A bacterial toxin and a nanobody: what makes the binder better?

What are we trying to hold? The target is a bacterial toxin of the RelE/ParE family, the toxic half of a type II toxin-antitoxin pair, and the chain shown may be only one domain of it. The binder is a nanobody, a single antibody domain that reaches out with three loops, CDR1 to CDR3, carried on a framework. These structures and outcomes all come from a prediction model; no experiment has checked them. Residues are numbered sequentially along each chain, not by an antibody scheme.

Target sequence: MYKVPASQADKIVRILARLNEAMTVQDMALPGYKLHPLKGNLAGCWSVTVSGNWRIIFRFEMGMAYDVDLIDYH
Starting binder sequence: QVQLQESGGGLVQAGGSLRLSCAASGRTSGVKDYAWFRQTPGKEREFVAAIGSSGSIRLYADSVKGRLTISRGNAKNTVSLQMNVLKPDDTAVYYCAAFEFVGDPVLEYWGQGTQVTVSS

Backbone model:
């Protein structure tokens, strides 16, 4: 069972706030976020780390993030 | 400084739908993000969904993806959670949360909760 407890809310909302204001994908290149592009079926997406088990993935074009998803890294 | 009031909870049959609302009042200008959490007795609150300041960036827990939809009104400080294809496991108290960015600390505000009960 992989549930996100309320204690992780701060990281999630900080990432969302940053994504909403980002002008380029590199604005997401903060320490600890481990920003990197994804490959394969998810080529064109980027990943940032919420915690050791959780990632936020997204696409970024024309100054806007879209297709944002919270996924379990297990 | 921010007060949250949830509404829309109730009793519904499995497979049914509910729409929860959360009204924010007070000094809301610094609030960037809203979220829904839920809690069953004896367990810690768990994340359900979050929505960013523009309303276009939305996140969901795996257990609710495809069934629940978070949204917010532009001119109103109102956040909604549309709940479809409800399951008994969705039975919980649902809490609205607001997050204010005021420099270093992120301030968290929580509503009192609204009960959702899904009968089999």
């Amino acid at each position: 069972m992989y549930k996100v407890p309320a204690s992780q809310a701060d990281k999630i909302v900080r990432i969302l706030a940053r994504l909403n204001e980002a002008m380029t994908v590199q604005d997401m290149a903060l320490p600890g976020y481990k920003l990197h592009p994804l490959k394969g079926n998810l080529a064109g997406c980027w990943s940032v780390t919420v915690s050791g088990n959780w990632r936020i993935i997204f696409r970024f074009e024309m100054g806007m993030a879209y297709d944002v998803d919270l996924i379990d890294y297990h | 400084q921010v007060q949250l009031q949830e509404s829309g909870g109730g009793l519904v049959q499995a497979g049914g739908s509910l729409r929860l609302s959360c009204a924010a009042s007070g000094r809301t200008s610094g609030v960037k993000d809203y979220a829904w959490f839920r809690q069953t007795p004896g367990k810690e609150r768990e994340f359900v969904a979050a929505i960013g300041s523009s309303g276009s960036i939305r996140l969901y827990a795996d257990s609710v993806k495809g069934r629940l939809t978070i949204s917010r009104g532009n001119a109103k400080n109102t956040v909604s959670l549309q709940m479809n294809v409800l399951k008994p496991d969705d039975t919980a108290v649902y809490y609205c949360a607001a997050f204010e960015f005021v420099g270093d600390p992120v301030l968290e505000y929580w509503g009192q909760g609204t009960q959702v009960t899904v009968s089999s």

Where does the binder sit? Mostly along a helical face of the target. Ala6, Ala9, Val13, Leu16 and Ala17 make it greasy, while Asp10, Arg14, Asn20 and Glu21 add charge and polarity. Beside it lie a loop near Lys3 and Val4 and a strand edge around Asp69 and Leu70. In the starting model, the binder's CDR3 lies over the helix around Val13 and Arg14, its CDR2 reaches Asn20 and Val68, and its framework covers the Lys3 end. This starting design is our first template.

1. For the variant carrying p.Ile51Tyr and p.Ser53Thr, both in CDR2, which way does binding to the target move? Downward: binding is predicted to deteriorate, so the template stays. Before, the binder's Ile51 only grazes the target's Leu16, while Ser53 hydrogen-bonds to Asn20. After, the model can't settle on a reliable arrangement, so no new contacts can be read. Tyrosine is much bulkier than isoleucine and may crowd this spot, but the two mutations came together and neither can be blamed alone.

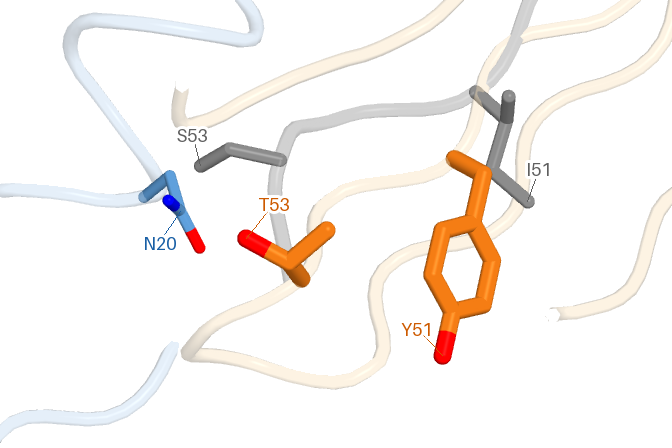
Close-up of p.Ser53Thr and p.Ile51Tyr near the target's Asn20, with the old side chains gray, the new ones orange and the target's residue blue. Dashes in these pictures mark polar contacts in a single prediction; the discussion ignores those that don't recur across predictions.

2. Does p.Phe101His, in CDR3, make this binder stickier to the target? Yes, stickier, the model predicts, and this candidate becomes the template. That may surprise us, because Phe101 packs against the target's Val13, Arg14 and Ala17, and His101 only brushes the same three. The gains lie nearby: the backbones of the binder's Gly103 and Val106 now hydrogen-bond to Arg14 and Asp10, and Asp104 packs against Arg14. Perhaps the smaller, more polar ring lets the rest of the loop sit closer.

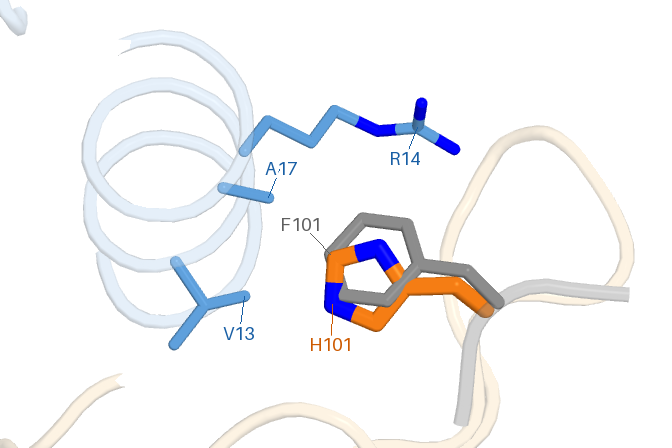
Close-up of p.Phe101His beside the target's Val13, Arg14 and Ala17.

3. How do we rate p.Arg58Thr, at the end of CDR2, as a modification to the binder's binding? Neutral, most likely, by the model's estimate, and the template stands. Both the long, charged arginine and the short threonine do no more than skim the target's Val68. Elsewhere the binder's Ile57 picks up packing on Leu16 while Lys65 loses some on Asp69. A side chain with so little to hold probably has little to lose.

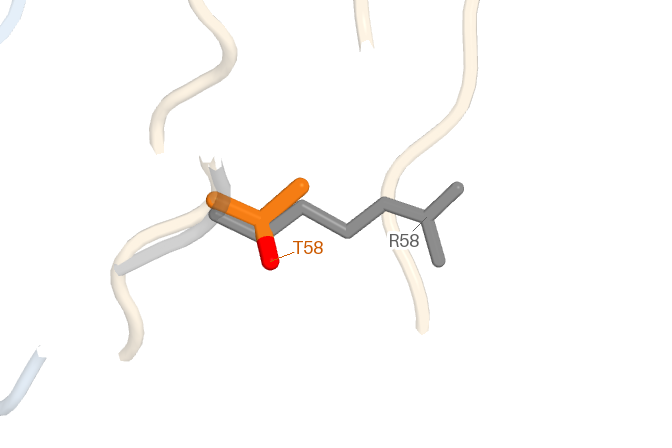
Close-up of p.Arg58Thr, with no target residue close enough to be drawn.

4. Would a variant with p.Ser54Gly in CDR2 and p.Phe99Tyr in CDR3 be a stronger or a weaker candidate? Weaker, it seems from the prediction, and the template is kept. Ser54 hydrogen-bonds to the target's Asn20, and Gly54, with no side chain, touches nothing steadily. Phe99 packs on Ala9 and Val13, whereas Tyr99 keeps only Val13. The contacts of Gly103 and Asp104 with Arg14 go as well. Tyrosine's added hydroxyl may suit this greasy patch poorly, but the pair doesn't tell us which mutation costs more.

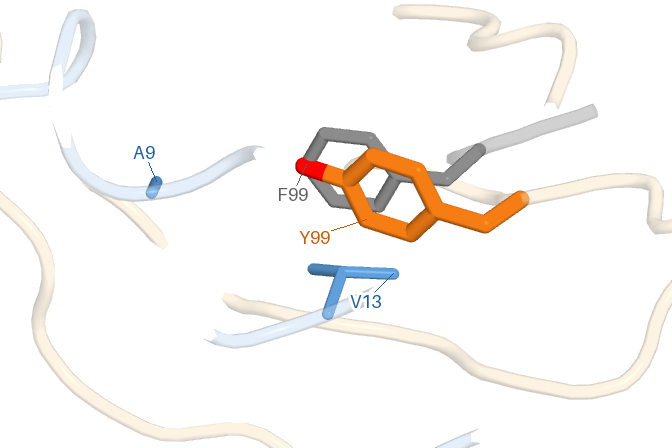
Close-up of p.Phe99Tyr beside the target's Ala9 and Val13.

5. Does the p.Ile57Tyr variant, again in CDR2, gain or lose affinity for the target? It loses affinity, and by a large margin, according to the model; the template remains. Ile57 is well buried, packing on the target's Leu19, Asn20 and Val68. With Tyr57 the model finds no arrangement it trusts. The likely reason is size: a compact, greasy side chain fits between these residues, and a large ring with a polar tip may not.

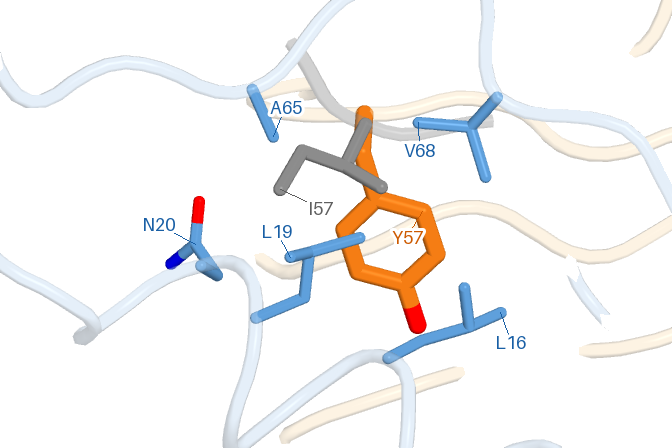
Close-up of p.Ile57Tyr among the target's Leu16, Leu19, Asn20, Ala65 and Val68.

6. For the p.Phe99Gly variant, in which direction does binding go? Sharply downward in the prediction, so the template is unchanged. We've met this CDR3 position already: Phe99 packs on the target's Ala9 and Val13. Glycine offers no side chain to do that, and the predicted complex loses its definition altogether. This time the mutation stands alone, so the loss can be laid to it, and the missing greasy ring is the natural suspect.

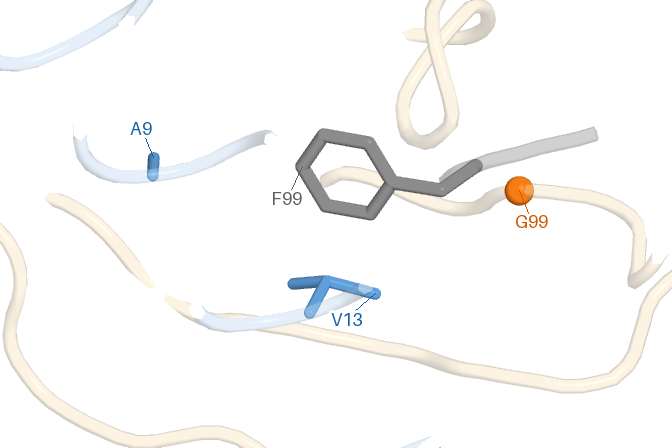
Close-up of p.Phe99Gly beside the target's Ala9 and Val13.

7. Do p.Pro105Gly and p.Glu108Ala, both in CDR3, make the binder stickier? No, less sticky, the model expects, and the template holds its place. Pro105 lightly touches the target's Asp10 and Arg14, and Glu108 lightly touches Ala9 and Asp10; their replacements touch nothing steadily. The bigger change is next door, where Asp104 stops packing on Arg14 and the backbone of Val106 drops its hydrogen bond to Asp10. Glycine is more flexible than proline, which may loosen the loop, though the two mutations can't be separated.

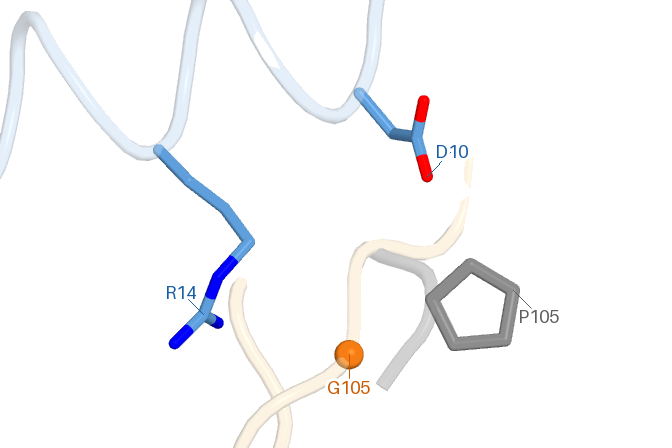
Close-up of p.Pro105Gly beside the target's Asp10 and Arg14.

8. How should we rate p.His101Met, at the CDR3 position where the template now has histidine? Harmful, most likely, in the model's view; histidine stays in the template. Met101 actually packs on the target's Arg14, where His101 only brushes Val13, Arg14 and Ala17. Yet Gly103 loses its backbone hydrogen bond to Arg14, and Asp104 its packing there. As with Phe101, more contact at this position goes with less from its neighbors, and the neighbors seem to matter more.

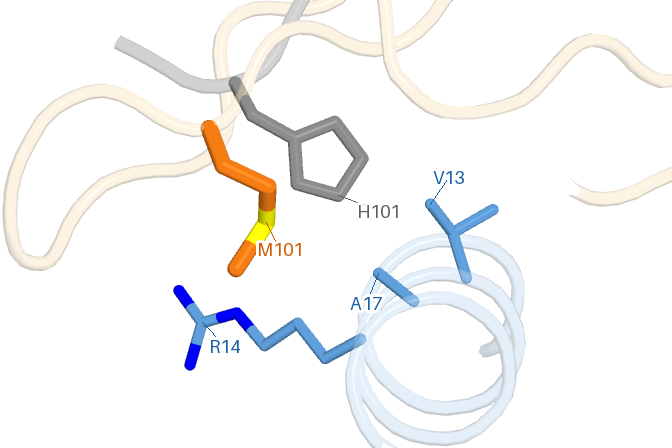
Close-up of p.His101Met beside the target's Val13, Arg14 and Ala17.

9. Would p.Asp33Phe, in CDR1, give a stronger or a weaker candidate? Much weaker, it seems from the model, and the template is retained. Asp33 packs on the target's Val13, so a greasy ring might look like an obvious upgrade. Instead, the predicted complex loses any dependable shape. Phenylalanine is far larger than aspartate, and there may simply be no room for it over this part of the helix.

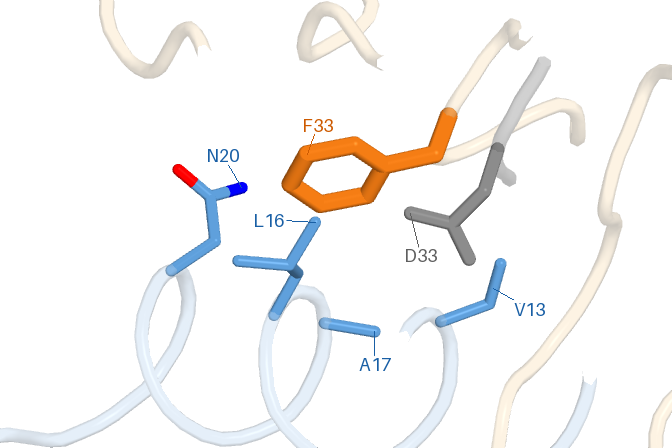
Close-up of p.Asp33Phe near the target's Val13, Leu16, Ala17 and Asn20.

10. Does p.Val106Thr, in CDR3, gain or lose affinity? Neither; affinity is predicted to be about unchanged, and the template stays. Val106 packs on the target's Asp10, Val13 and Arg14. Thr106 keeps only the Arg14 packing, but its hydroxyl brings a new hydrogen bond to Asp10. The backbone hydrogen bond to Asp10 survives, as we might expect when only the side chain changes. A little greasy contact seems to have been traded for a polar one.

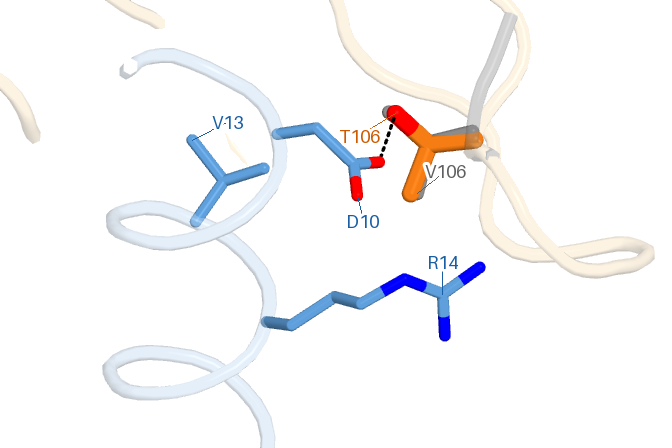
Close-up of p.Val106Thr beside the target's Asp10, Val13 and Arg14.

11. For p.Gly103Asp, also in CDR3, what happens to binding? It goes down steeply, the model predicts, and the template is kept. Gly103 hydrogen-bonds to the target's Arg14 through its backbone; Asp103 makes no steady contact. Asp104's packing on Arg14 and Val106's backbone bond to Asp10 vanish too. A negative charge near an arginine sounds helpful, but the loop may need glycine's small size and flexibility here more than it needs another charge.

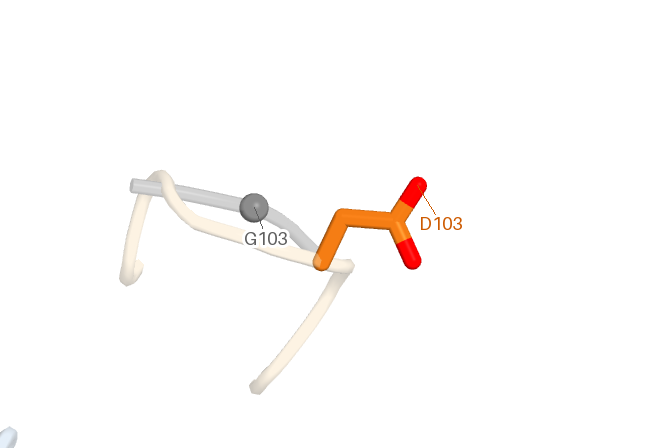
Close-up of p.Gly103Asp, with the old binder laid onto the new pose and no target residue close enough to be drawn.

12. Does p.Asp33Glu, back in CDR1, make the binder stickier? Yes, stickier by prediction, and this candidate becomes the new template. The charge is the same and the side chain slightly longer, and both versions pack on the target's Val13. Away from the mutation, Lys65 swaps packing on Asp69 for a hydrogen bond to the backbone of Leu70. Those contacts don't really explain the gain.

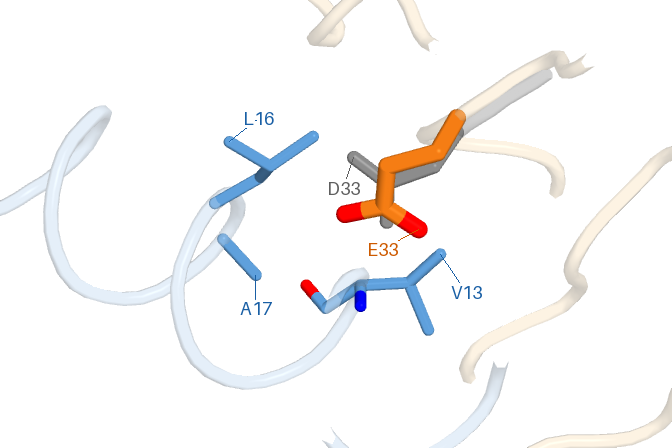
Close-up of p.Asp33Glu near the target's Val13, Leu16 and Ala17.

13. How do we rate p.Ser56Asn in CDR2 together with p.Pro105Lys in CDR3? Beneficial, most likely, on the model's evidence, and the pair enters the template. The contacts give us little to go on. Neither Ser56 nor Asn56 steadily touches the target, and Pro105 and Lys105 both just graze Arg14. The binder's Asp104 even gives up a salt bridge with Arg14. So the improvement goes unexplained, and neither mutation can claim it.

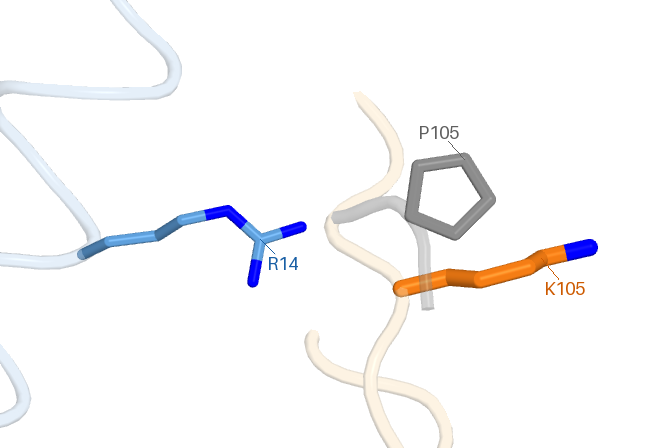
Close-up of p.Pro105Lys beside the target's Arg14.

14. Would p.Glu33Met in CDR1 with p.Val106His in CDR3 make a stronger or a weaker candidate? Far weaker, the prediction suggests, so the template stands. Locally it looks good: Met33 packs on the target's Val13, Leu16 and Ala17, where Glu33 reaches only Val13, and His106 keeps Val106's packing on Arg14. But the framework suffers. Phe37 stops packing on Ala6, and Phe47 loses its backbone bond with Val4 and its packing on Leu70. Extra grease at one point may have been paid for at the far end, though we can't say which mutation did it.

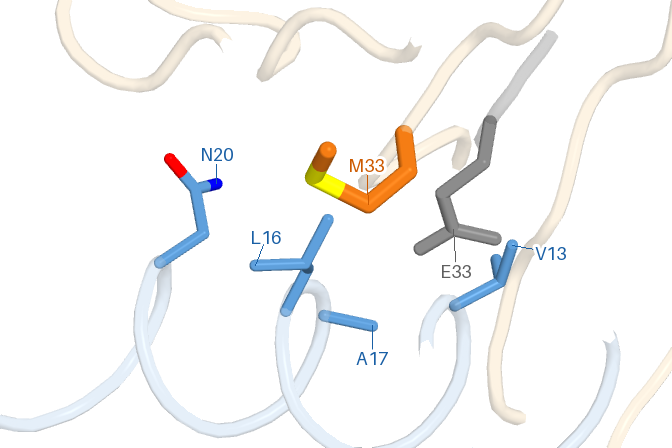
Close-up of p.Glu33Met near the target's Val13, Leu16, Ala17 and Asn20.

15. Does p.Glu33Tyr, in CDR1, gain or lose affinity for the target? It loses affinity heavily in the model, and the template is untouched. Glu33 packs on Val13; with Tyr33 no trustworthy arrangement emerges. Tyrosine has a polar hydroxyl that phenylalanine lacks, yet it fares just as poorly here, which suggests that the bulk of the ring is the trouble.

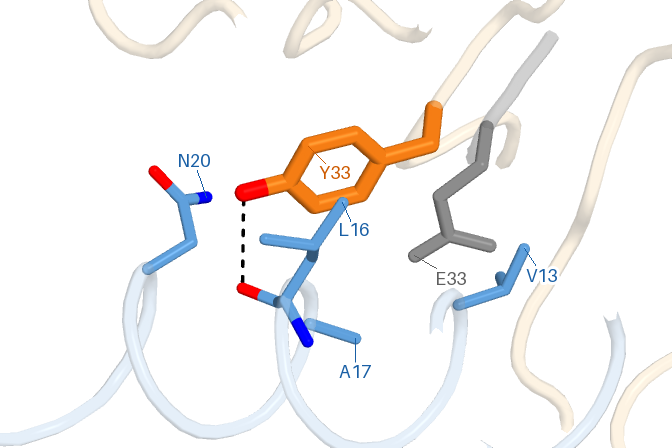
Close-up of p.Glu33Tyr near the target's Val13, Leu16, Ala17 and Asn20.

16. Three mutations now arrive together: p.Val31Ile in CDR1, and p.Gly52Val and p.Arg58Thr in CDR2. In which direction does binding move? Upward, the model predicts, and all three join the template. Position 31 has no steady contact before or after, and position 58 still only skims the target's Val68. Val52 is different: it packs on Leu16 and Asn20, where Gly52 touched nothing. Ser53 and Ser54 lose their hydrogen bonds to Asn20 in exchange. The new greasy contact is a plausible source of the gain, but no candidate tests it alone.

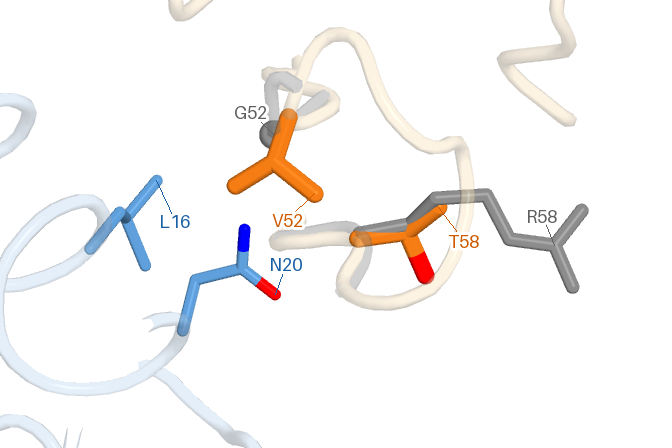
Close-up of p.Gly52Val and p.Arg58Thr near the target's Leu16 and Asn20.

17. Does p.Glu33Tyr make the binder stickier now that the template around it has changed? No, much less sticky, by the model's reckoning, and the template keeps its glutamate. Once more Glu33's packing on the target's Val13 gives way to a complex the model can't place with confidence. The altered CDR2 hasn't made the ring welcome, which fits the idea that it is too big for this spot.

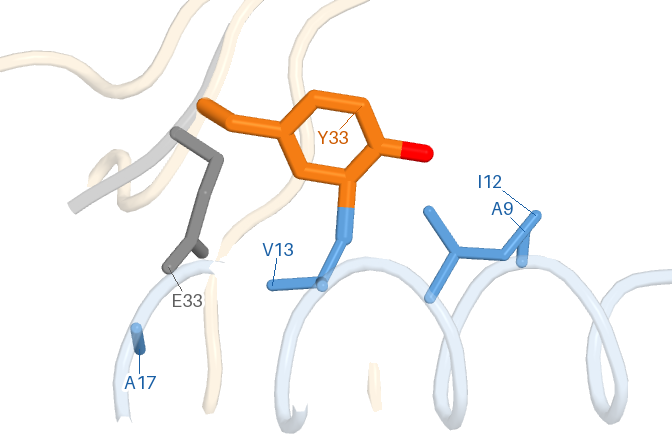
Close-up of p.Glu33Tyr near the target's Ala9, Ile12, Val13 and Ala17.

18. How do we rate p.Glu33Thr in CDR1 combined with p.Asp104Tyr in CDR3? Neutral, most likely, as modelled, and the template remains as it was. Thr33 is small and still packs on the target's Val13. Tyr104 keeps the hydrogen bond to Arg14, which makes sense because the backbone forms it, not the side chain. Lys32 adds packing on Ala17 and Ser54 a hydrogen bond to Asn20, yet the predicted outcome barely moves.

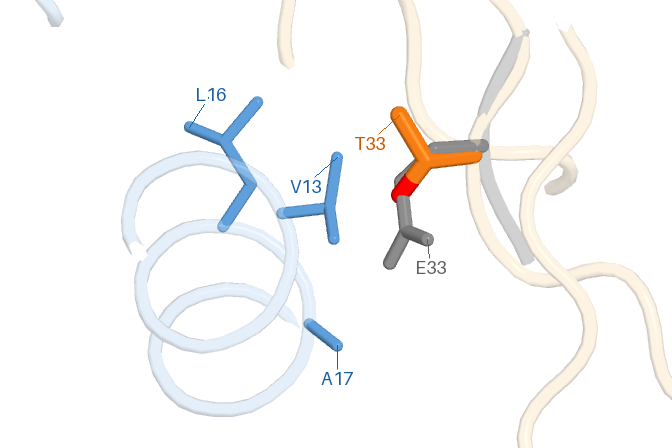
Close-up of p.Glu33Thr near the target's Val13, Leu16 and Ala17.

So which design do we end with? The template from the three-mutation candidate, carrying p.Val31Ile, p.Asp33Glu, p.Gly52Val, p.Ser56Asn, p.Arg58Thr, p.Phe101His and p.Pro105Lys. It is predicted to bind far better than the starting design.

Final binder sequence: QVQLQESGGGLVQAGGSLRLSCAASGRTSGIKEYAWFRQTPGKEREFVAAIVSSGNITLYADSVKGRLTISRGNAKNTVSLQMNVLKPDDTAVYYCAAFEHVGDKVLEYWGQGTQVTVSS

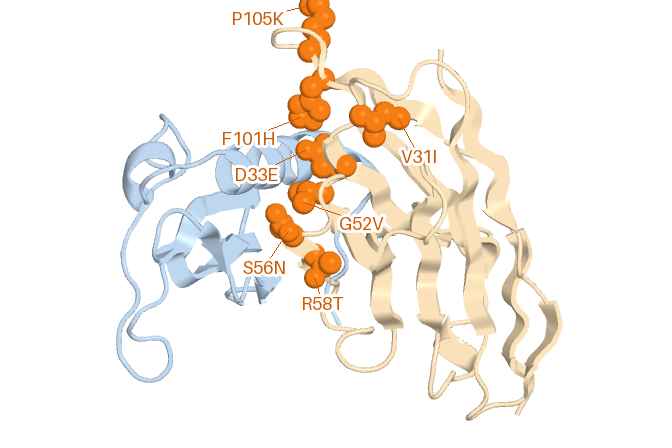
The whole final complex, with the target pale blue, the binder pale orange and the side chains that differ from the start shown as orange spheres.

What, then, does this target want from a binder? The predictions favor compact greasy side chains against its helix. Position 57 suits isoleucine, not tyrosine. Position 99 wants phenylalanine: glycine fails badly alone, and tyrosine did worse in a pair. Valine at 52 looks promising, though it was tried only in company.

Position 33, over Val13, favors glutamate over aspartate and appears to tolerate threonine. Phenylalanine and tyrosine are best avoided there, and methionine is doubtful, having failed alongside another mutation.

In CDR3, the predictions favor letting the loop's backbone reach Arg14 and Asp10. That means glycine at 103 and histidine, rather than phenylalanine or methionine, at 101. Position 106 accepts valine or threonine. Lysine at 105 came with a gain and glycine with a loss, each in a pair, so both readings stay tentative. Position 58 hardly matters.

Charge pairs frame the final model: the binder's Lys32 with Glu21, Glu46 with Lys3, and Lys65 with Asp69. Phe37, Phe47 and Leu59 add greasy packing. None of these was mutated, so their worth is inferred from contacts alone. The broadest caution is that a bigger side chain or an extra local contact is no guarantee of a better predicted binder if the rest of the interface shifts to make room.